Biochemist: The target is Fas apoptotic inhibitory molecule 1, with this sequence: MTDLVAVWDVALSDGVHRIEFEHGTTSGKRVVYVDGKEEIRKEWMFKLVGKETFCVGAAKTKATINIDAVSGFAYEYTLEINGKSLKKYMENRSKTTSTWVLHLDGEDLRVVLEKDTMDVWCNGKKMETAGEFVDDGTETHFSVGNHDCYIKAVSSGKRREGIIHTLIVDNREIPEILE

The starting minibinder is: SKSWLQKVIEQLIEILKRKGLSEEEAKEAIKKQSKFLRIVFFEAYENSDGDDFSINLNFPYKGKIIQVEIRIN

Backbone model:
């Protein structure tokens, strides 16, 4: 018999992570798993409500599970990422990152650009990058194995359309995905 | 013809040269600040509503701050 009360799948720059939460409504037991690994275990808690804070992923992103009483014997479980509700975090992420998925050398790659830092992640690893100003924009260069990769940033020419980010791998353009 | 970004970079180089850097030193300093500058330049461009815009920034160089104003017409 399990006390599993919540499961969340969270897209971060280093990967998609599964968070599992167990809560004992009699004992106050709290267990947090991240990608199947136990991060928190408290076998007994005097208070049946509260917060649990832990790190997720290679960037040690802060996550907080809130335990709130709803009515009588029912509880509500919510997740915050970096101090924001999961909904607000995902909305902000859609504006501040670009994600590409491609198949290269028999492997699937997930490439993420964090626009506020210009950091590039590839399959959970923050890449060493070199920035360059070019005639119509900028390029952020990195390597994956023996492949030359860069993300080109150019203005769309219109304010509402913003900056266009394009991943180029061995002179081929890779279409961006929405997560 | 020159892109808006080329115009911005050329003005920045000239400002740094007026502050005593050689052209080579200015280019190297700009390269060192590329992450910061790319964020600032694109934000300014995206917030503009026409052909004209300006960029005001504090350029760090050798422990000092060089105040920079760039205008694109």
């Amino acid at each position: 018999m399990t006390d599993l009360v919540a499961v969340w799948d969270v897209a971060l720059s280093d990967g998609v992570h599964r968070i599992e939460f167990e809560h004992g409504t009699t004992s106050g037991k709290r267990v947090v798993y991240v990608d199947g690994k136990e991060e928190i275990r408290k076998e007994w808690m005097f208070k049946l409500v509260g917060k649990e804070t832990f790190c997720v992923g290679a960037a040690k992103t802060k996550a907080t599970i809130n335990i709130d009483a709803v009515s009588g014997f029912a509880y509500e479980y919510t997740l915050e990422i970096n101090g924001k509700s999961l909904k607000k975090y995902m909305e902000n992420r859609s504006k501040t990152t670009s994600t590409w998925v491609l198949h290269l050398d028999g492997e699937d790659l997930r490439v993420v650009l964090e626009k506020d830092t210009m950091d590039v992640w590839c399959n959970g690893k923050k890449m060493e990058t070199a920035g360059e100003f070019v005639d119509d924009g900028t390029e952020t260069h990195f390597s994956v194995g023996n492949h030359d990769c860069y993300i080109k940033a150019v203005s769309s020419g219109k304010r509402r359309e913003g900056i266009i980010h394009t991943l180029i791998v061995d002179n081929r353009e890779i279409p961006e995905i929405l997560e | 013809s020159k892109s808006w970004l080329q115009k911005v970079i050329e003005q920045l180089i000239e400002i740094l040269k007026r502050k005593g850097l050689s052209e080579e030193e200015a280019k190297e300093a700009i390269k060192k600040q590329s992450k910061f500058l790319r964020i600032v330049f694109f934000e300014a461009y995206e917030n503009s509503d026409g052909d004209d815009f300006s960029i005001n920034l504090n350029f760090p160089y050798k422990g000092k701050i060089i105040q920079v104003e760039i205008r694109i017409n």

Structural biologist: All structures and effects on binding here are computed estimates, and none has been tested by experiment.

Biochemist: What happens with E46Y+D49S?

Structural biologist: Predicted binding is weaker, so the starting design remains the running best. The binder's E46, in helix 2, lies against target I163, while its loop residue D49 grazes target R159. Removing both acids may make the approach to that arginine less favorable, but the variant cannot be placed reliably on the target.

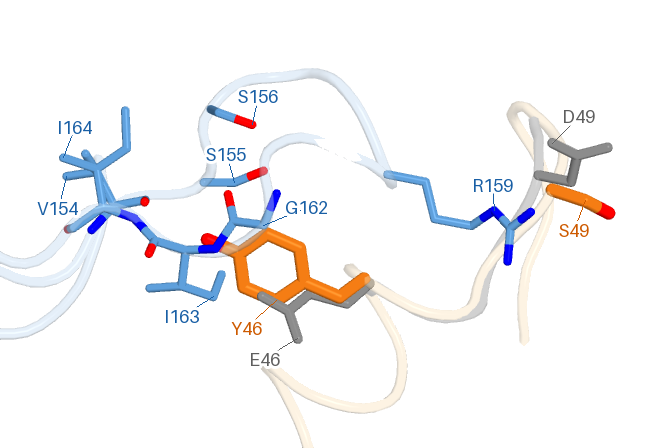
E46Y+D49S, overlaid on the earlier pose near target R159 and I163, with old side chains gray, new ones orange and target residues blue. Here and below, any dashes link polar atoms that lie close in one sampled model; the text counts only contacts that most of the models share.

Biochemist: And I30V+Y45F, both in helix 2?

Structural biologist: They reduce predicted binding. Originally, binder I30 touches target F133, and binder Y45 hydrogen-bonds to target S155. Valine is shorter and phenylalanine has no hydroxyl, so either contact could suffer, though no dependable pose emerges to show which.

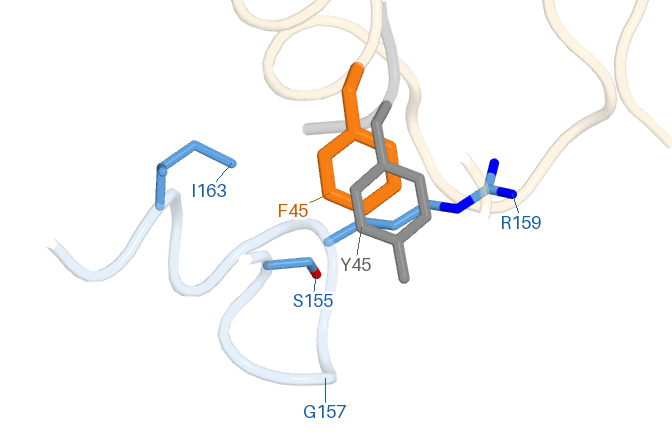
Y45F, with target S155, R159 and I163.

Biochemist: What does W4H+L37I+R38M do?

Structural biologist: Predicted binding is reduced. Binder W4, in helix 1, skims target S155, and L37 in helix 2 meets target F133. Binder R38 lies across the target's M118, F133 and T138 and hydrogen-bonds to its T140. Methionine cannot reproduce that bond, but with three edits and an uncertain placement, the cause stays open.

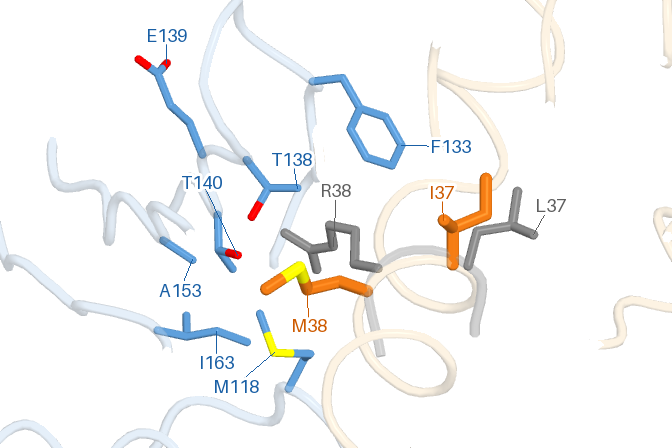
R38M and L37I, with target M118, F133, T138 and T140.

Biochemist: How about W4E+L5F in helix 1?

Structural biologist: That pair weakens predicted binding. Binder L5 rests against the target's F133 and G137, where a rigid ring might fit poorly, and glutamate replaces the large aromatic surface of W4 with a charge. The variant's position is too uncertain to check either idea.

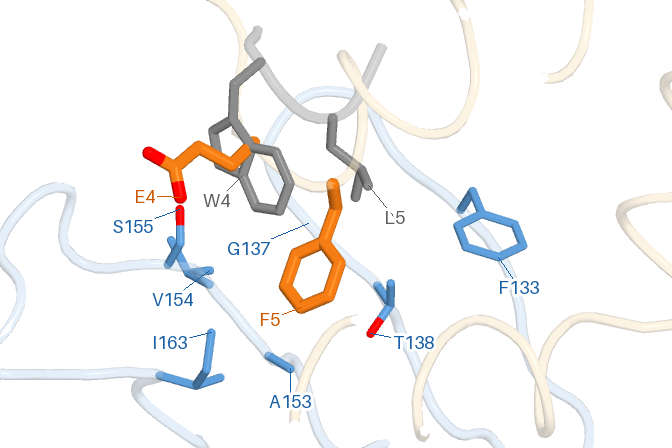
L5F and W4E, with target F133, G137 and S155.

Biochemist: Where does S3T+I39V+S48A lead?

Structural biologist: To stronger predicted binding, and all three edits enter the running best. In helix 2, the smaller V39 keeps isoleucine's contacts with target T117 and M118 and adds D116. Binder T3 only brushes target D135, losing serine's hydrogen bond to its backbone, while A48 comes just within reach of target R159. Binder Y45 gains a backbone hydrogen bond to R159, and binder K35 nestles against its salt-bridge partner, target D119. Helix 2 may be seating better, though no single edit can take the credit.

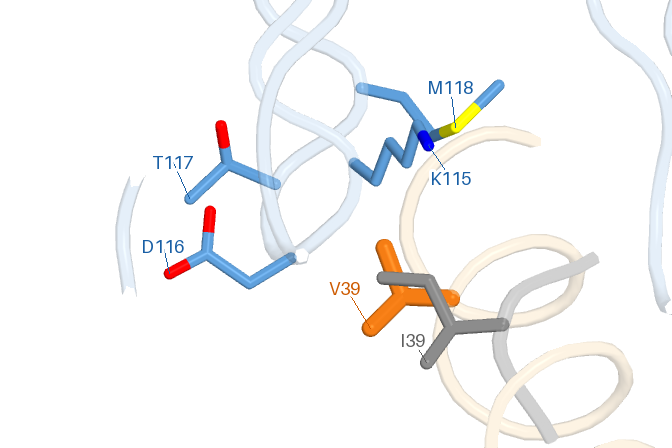
I39V, with target D116, T117 and M118.

Biochemist: From there, what about L5V+V40Q+F53W?

Structural biologist: Predicted binding is essentially unchanged, so the running best stands. Binder V5 makes only glancing contact with target F133 and G137, position 40 stays clear of the target, and W53, in strand 1, grazes target R159. Binder Q6 gains a hydrogen bond to target D135, perhaps offsetting those lost from binder Y45 to target S155 and from binder E46 to the backbone of target I163.

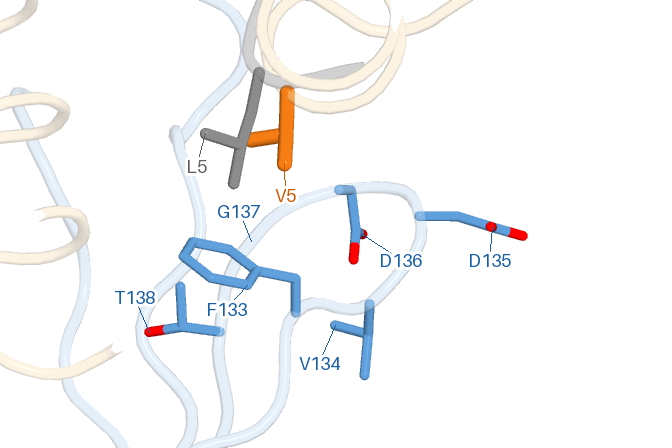
L5V, with target F133, V134 and G137.

Biochemist: And L5V+V40Q+I72V?

Structural biologist: Predicted binding stays about level. Binder V5 keeps target G137 but lets go of F133, which binder L37 now contacts more fully, and binder Q6 again bonds to target D135. Neither Q40 nor V72, in strand 2, engages the target, which may explain why they are tolerated.

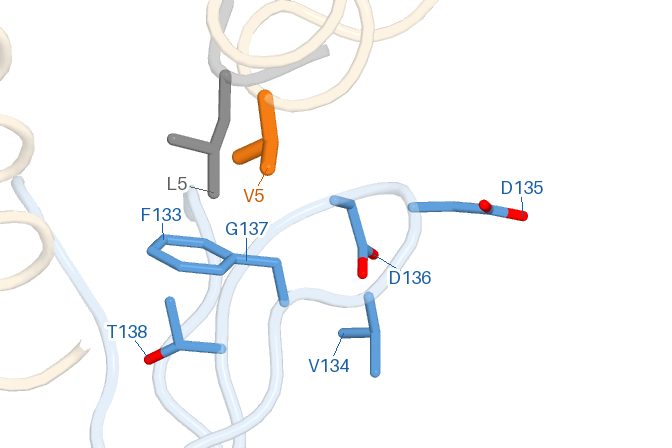
L5V, with target F133, D135 and G137.

Biochemist: What of L5V+F53W alone?

Structural biologist: Predicted binding is weaker. The variant has no trustworthy pose, whereas the running best holds L5 against target F133 and G137, with F53 off the interface. These same edits were neutral alongside V40Q, and the contacts do not explain the difference.

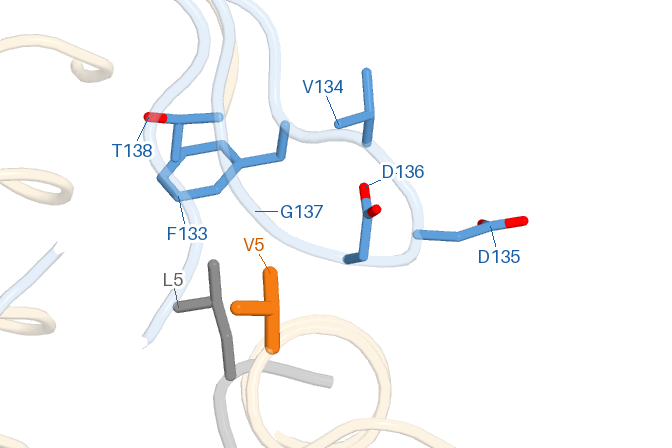
L5V, with target F133 and G137.

Biochemist: How does S1G+G50T+I65T fare?

Structural biologist: Predicted binding hardly moves, and the edits are not kept. Binder positions 1 and 65 make no lasting contact before or after. Loop residue 50 hydrogen-bonds to target R159 through its own backbone, which threonine can do as well as glycine here.

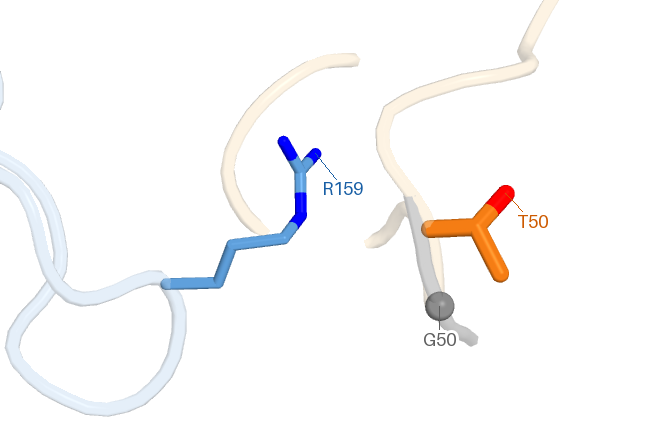
G50T, with target R159.

Biochemist: What comes of L5V+I9L in helix 1?

Structural biologist: No real change in predicted binding, so neither is adopted. Binder L9 meets target F133 as isoleucine did, while V5 shifts from F133 and G137 to target D136. Binder T3 settles against the target's D135 and D136, but binder V39 loses target M118, and binder Y45 loses its bond to target S155. The gains and losses seem to cancel.

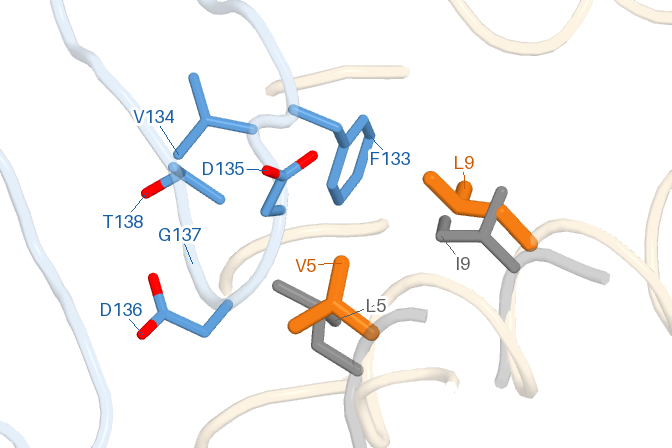
L5V and I9L, with target F133, D136 and G137.

Biochemist: And L37F+E43P in helix 2?

Structural biologist: Predicted binding is reduced. In the running best, L37 lightly touches target F133 and E43 has no regular partner. Proline lacks the amide hydrogen a helix needs and could distort this one, while phenylalanine could crowd F133. Both are inferences, since no reliable complex is predicted.

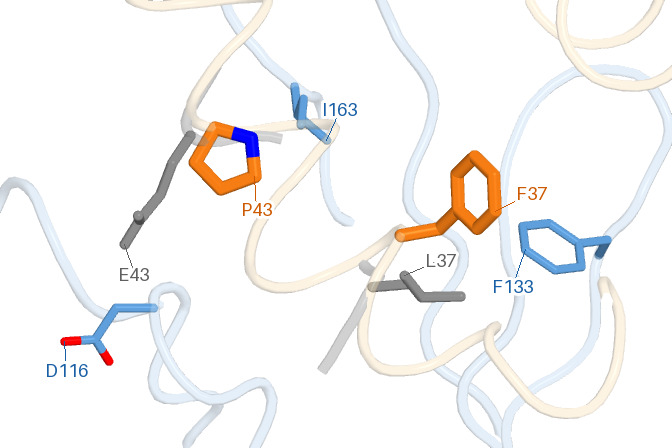
L37F and E43P, with target D116, F133 and I163.

Biochemist: What is the result for I9L+L21F?

Structural biologist: Predicted binding is improved, and this becomes the running best. Binder L9 keeps the hydrophobic contact with target F133, and loop position 21 stays away from the target as either residue. The contacts do not account for the gain; a subtler fit or better packing within the binder is possible.

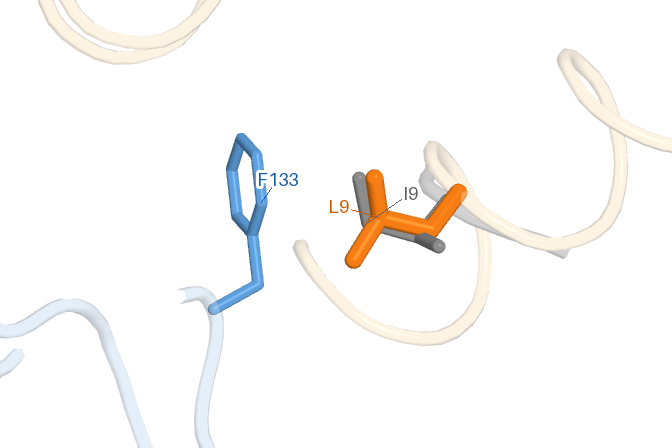
I9L, with target F133.

Biochemist: What about S34V+R38A in helix 2?

Structural biologist: Predicted binding is much stronger, and both edits carry forward. Binder S34 reached only target G131, whereas valine spans G131, E132 and F133. Alanine at 38 gives up arginine's hydrogen bond to target T140 and only skims M118, F133 and T138. Binder L37 closes on F133, L5 gains target D136, and T3 takes over from Q6 in bonding to the backbone of target D135. Adding nonpolar surface while removing a long, charged side chain plausibly lets the helix sit more snugly, although the two effects cannot be separated.

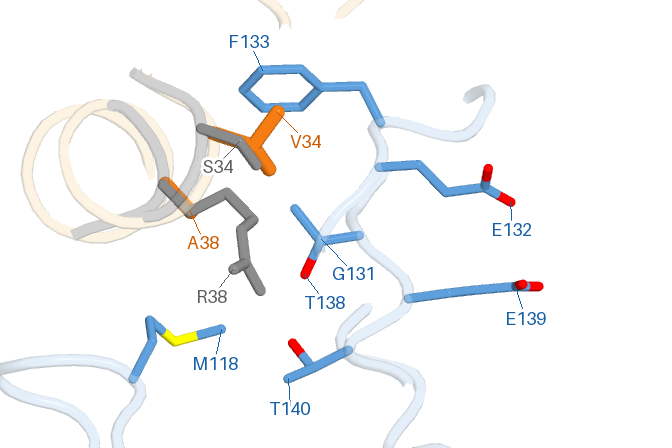
R38A and S34V, with target M118, G131, E132, F133 and T138.

Biochemist: How does G50T+F53W compare with that?

Structural biologist: Its predicted binding is far weaker. Binder position 50 keeps its backbone bond to target R159, and position 53 still grazes that arginine. The losses lie elsewhere: binder L5 leaves target D136, binder F42 leaves target G137, and binder E46 loses its bond to the backbone of target I163. Both edits appeared in neutral trials, so their combination or the newer background may be shifting the fit.

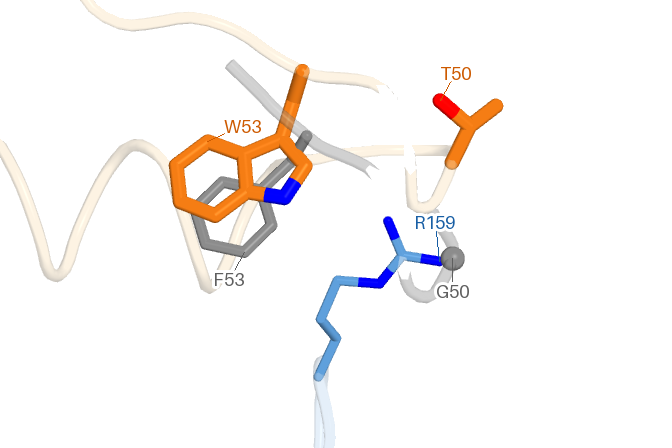
G50T and F53W, with target R159.

Biochemist: And K35L+L37F?

Structural biologist: Predicted binding is sharply reduced. Binder K35 lies along target M118 and forms a salt bridge with D119, which leucine cannot do. Phenylalanine at 37 again puts extra bulk beside target F133. Either could matter, but the variant has no credible placement to inspect.

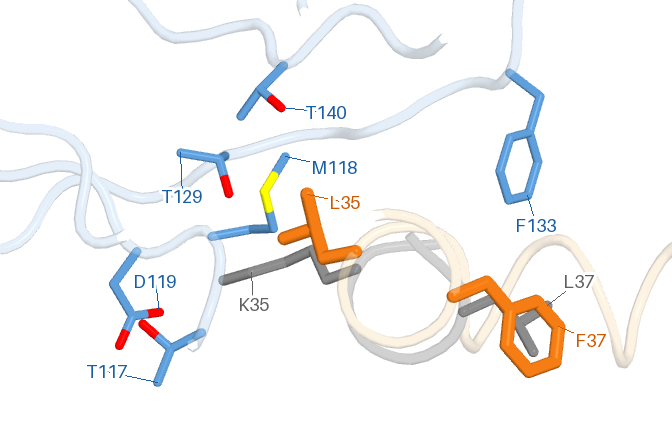
K35L and L37F, overlaid on the earlier pose near target M118, D119 and F133.

Biochemist: What does L5Y+F42Y give?

Structural biologist: Much weaker predicted binding. Binder F42, in helix 2, sits among the target's G137, T138, A153 and I163. Tyrosine leaves that site, touching target K115 and hydrogen-bonding to the backbone of target K95, perhaps because its hydroxyl suits the largely nonpolar patch poorly. Binder Y5 trades target F133 for S155, which binder W4 loses, and binder E46 comes away from target I163. New contacts, from binder V34 to target T138 and binder Y45 to S155, apparently cannot compensate.

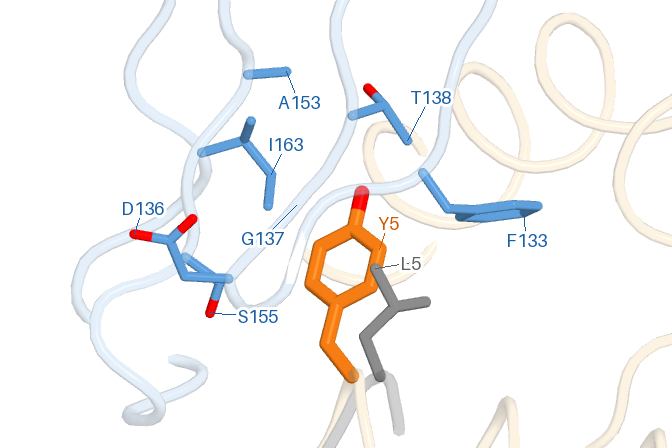
L5Y, with target F133, D136, G137 and S155.

Biochemist: And T3Y+V34K+K35F?

Structural biologist: Predicted binding is greatly reduced. Tyrosine may be too large where binder T3 meets target D135 and D136, lysine brings a charge to V34's place beside target F133, and phenylalanine cannot pair with target D119 as K35 does. The pose is too doubtful to apportion blame.

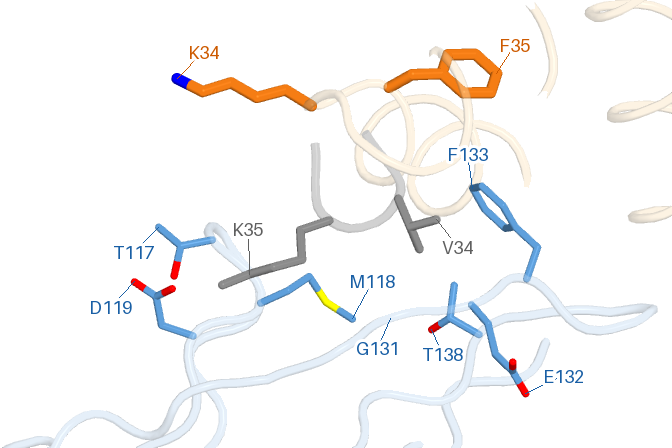
V34K and K35F, overlaid on the earlier pose near target M118, D119 and F133.

Biochemist: Which design is best overall?

Structural biologist: The one carrying S3T+I9L+L21F+S34V+R38A+I39V+S48A, with a confidently modeled interface and far stronger predicted binding than the start. Its sequence is: SKTWLQKVLEQLIEILKRKGFSEEEAKEAIKKQVKFLAVVFFEAYENADGDDFSINLNFPYKGKIIQVEIRIN

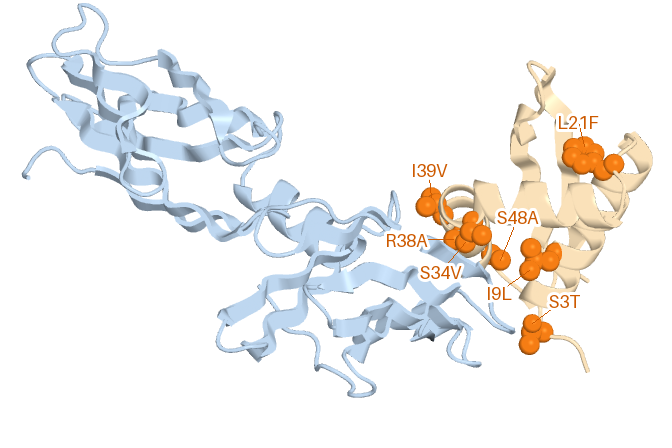
The whole final complex, with the target pale blue, the binder pale orange and side chains that differ from the start as orange spheres.

Biochemist: So what does this target want from a binder?

Structural biologist: The predictions favor a hydrophobic cradle around target F133, built from binder L5, L9, I30, V34, L37 and F41, with a small alanine at 38 accompanying V34. They also favor phenylalanine at binder position 42, against target A153 and I163, and a compact valine at 39, beside target D116 and T117.

Polar contacts surround that core. Binder K35 pairs with target D119, T3 and E46 bond to the backbones of target D135 and I163, W4 bonds to target S155, and the backbones of binder Y45 and G50 engage target R159.

Designs fare worse in the predictions when they carry aromatics at binder positions 5 or 37, tyrosine at 42, lysine at 34, proline in helix 2, or a nonpolar replacement for K35. Each of those came with other edits, so they are cautions rather than isolated effects.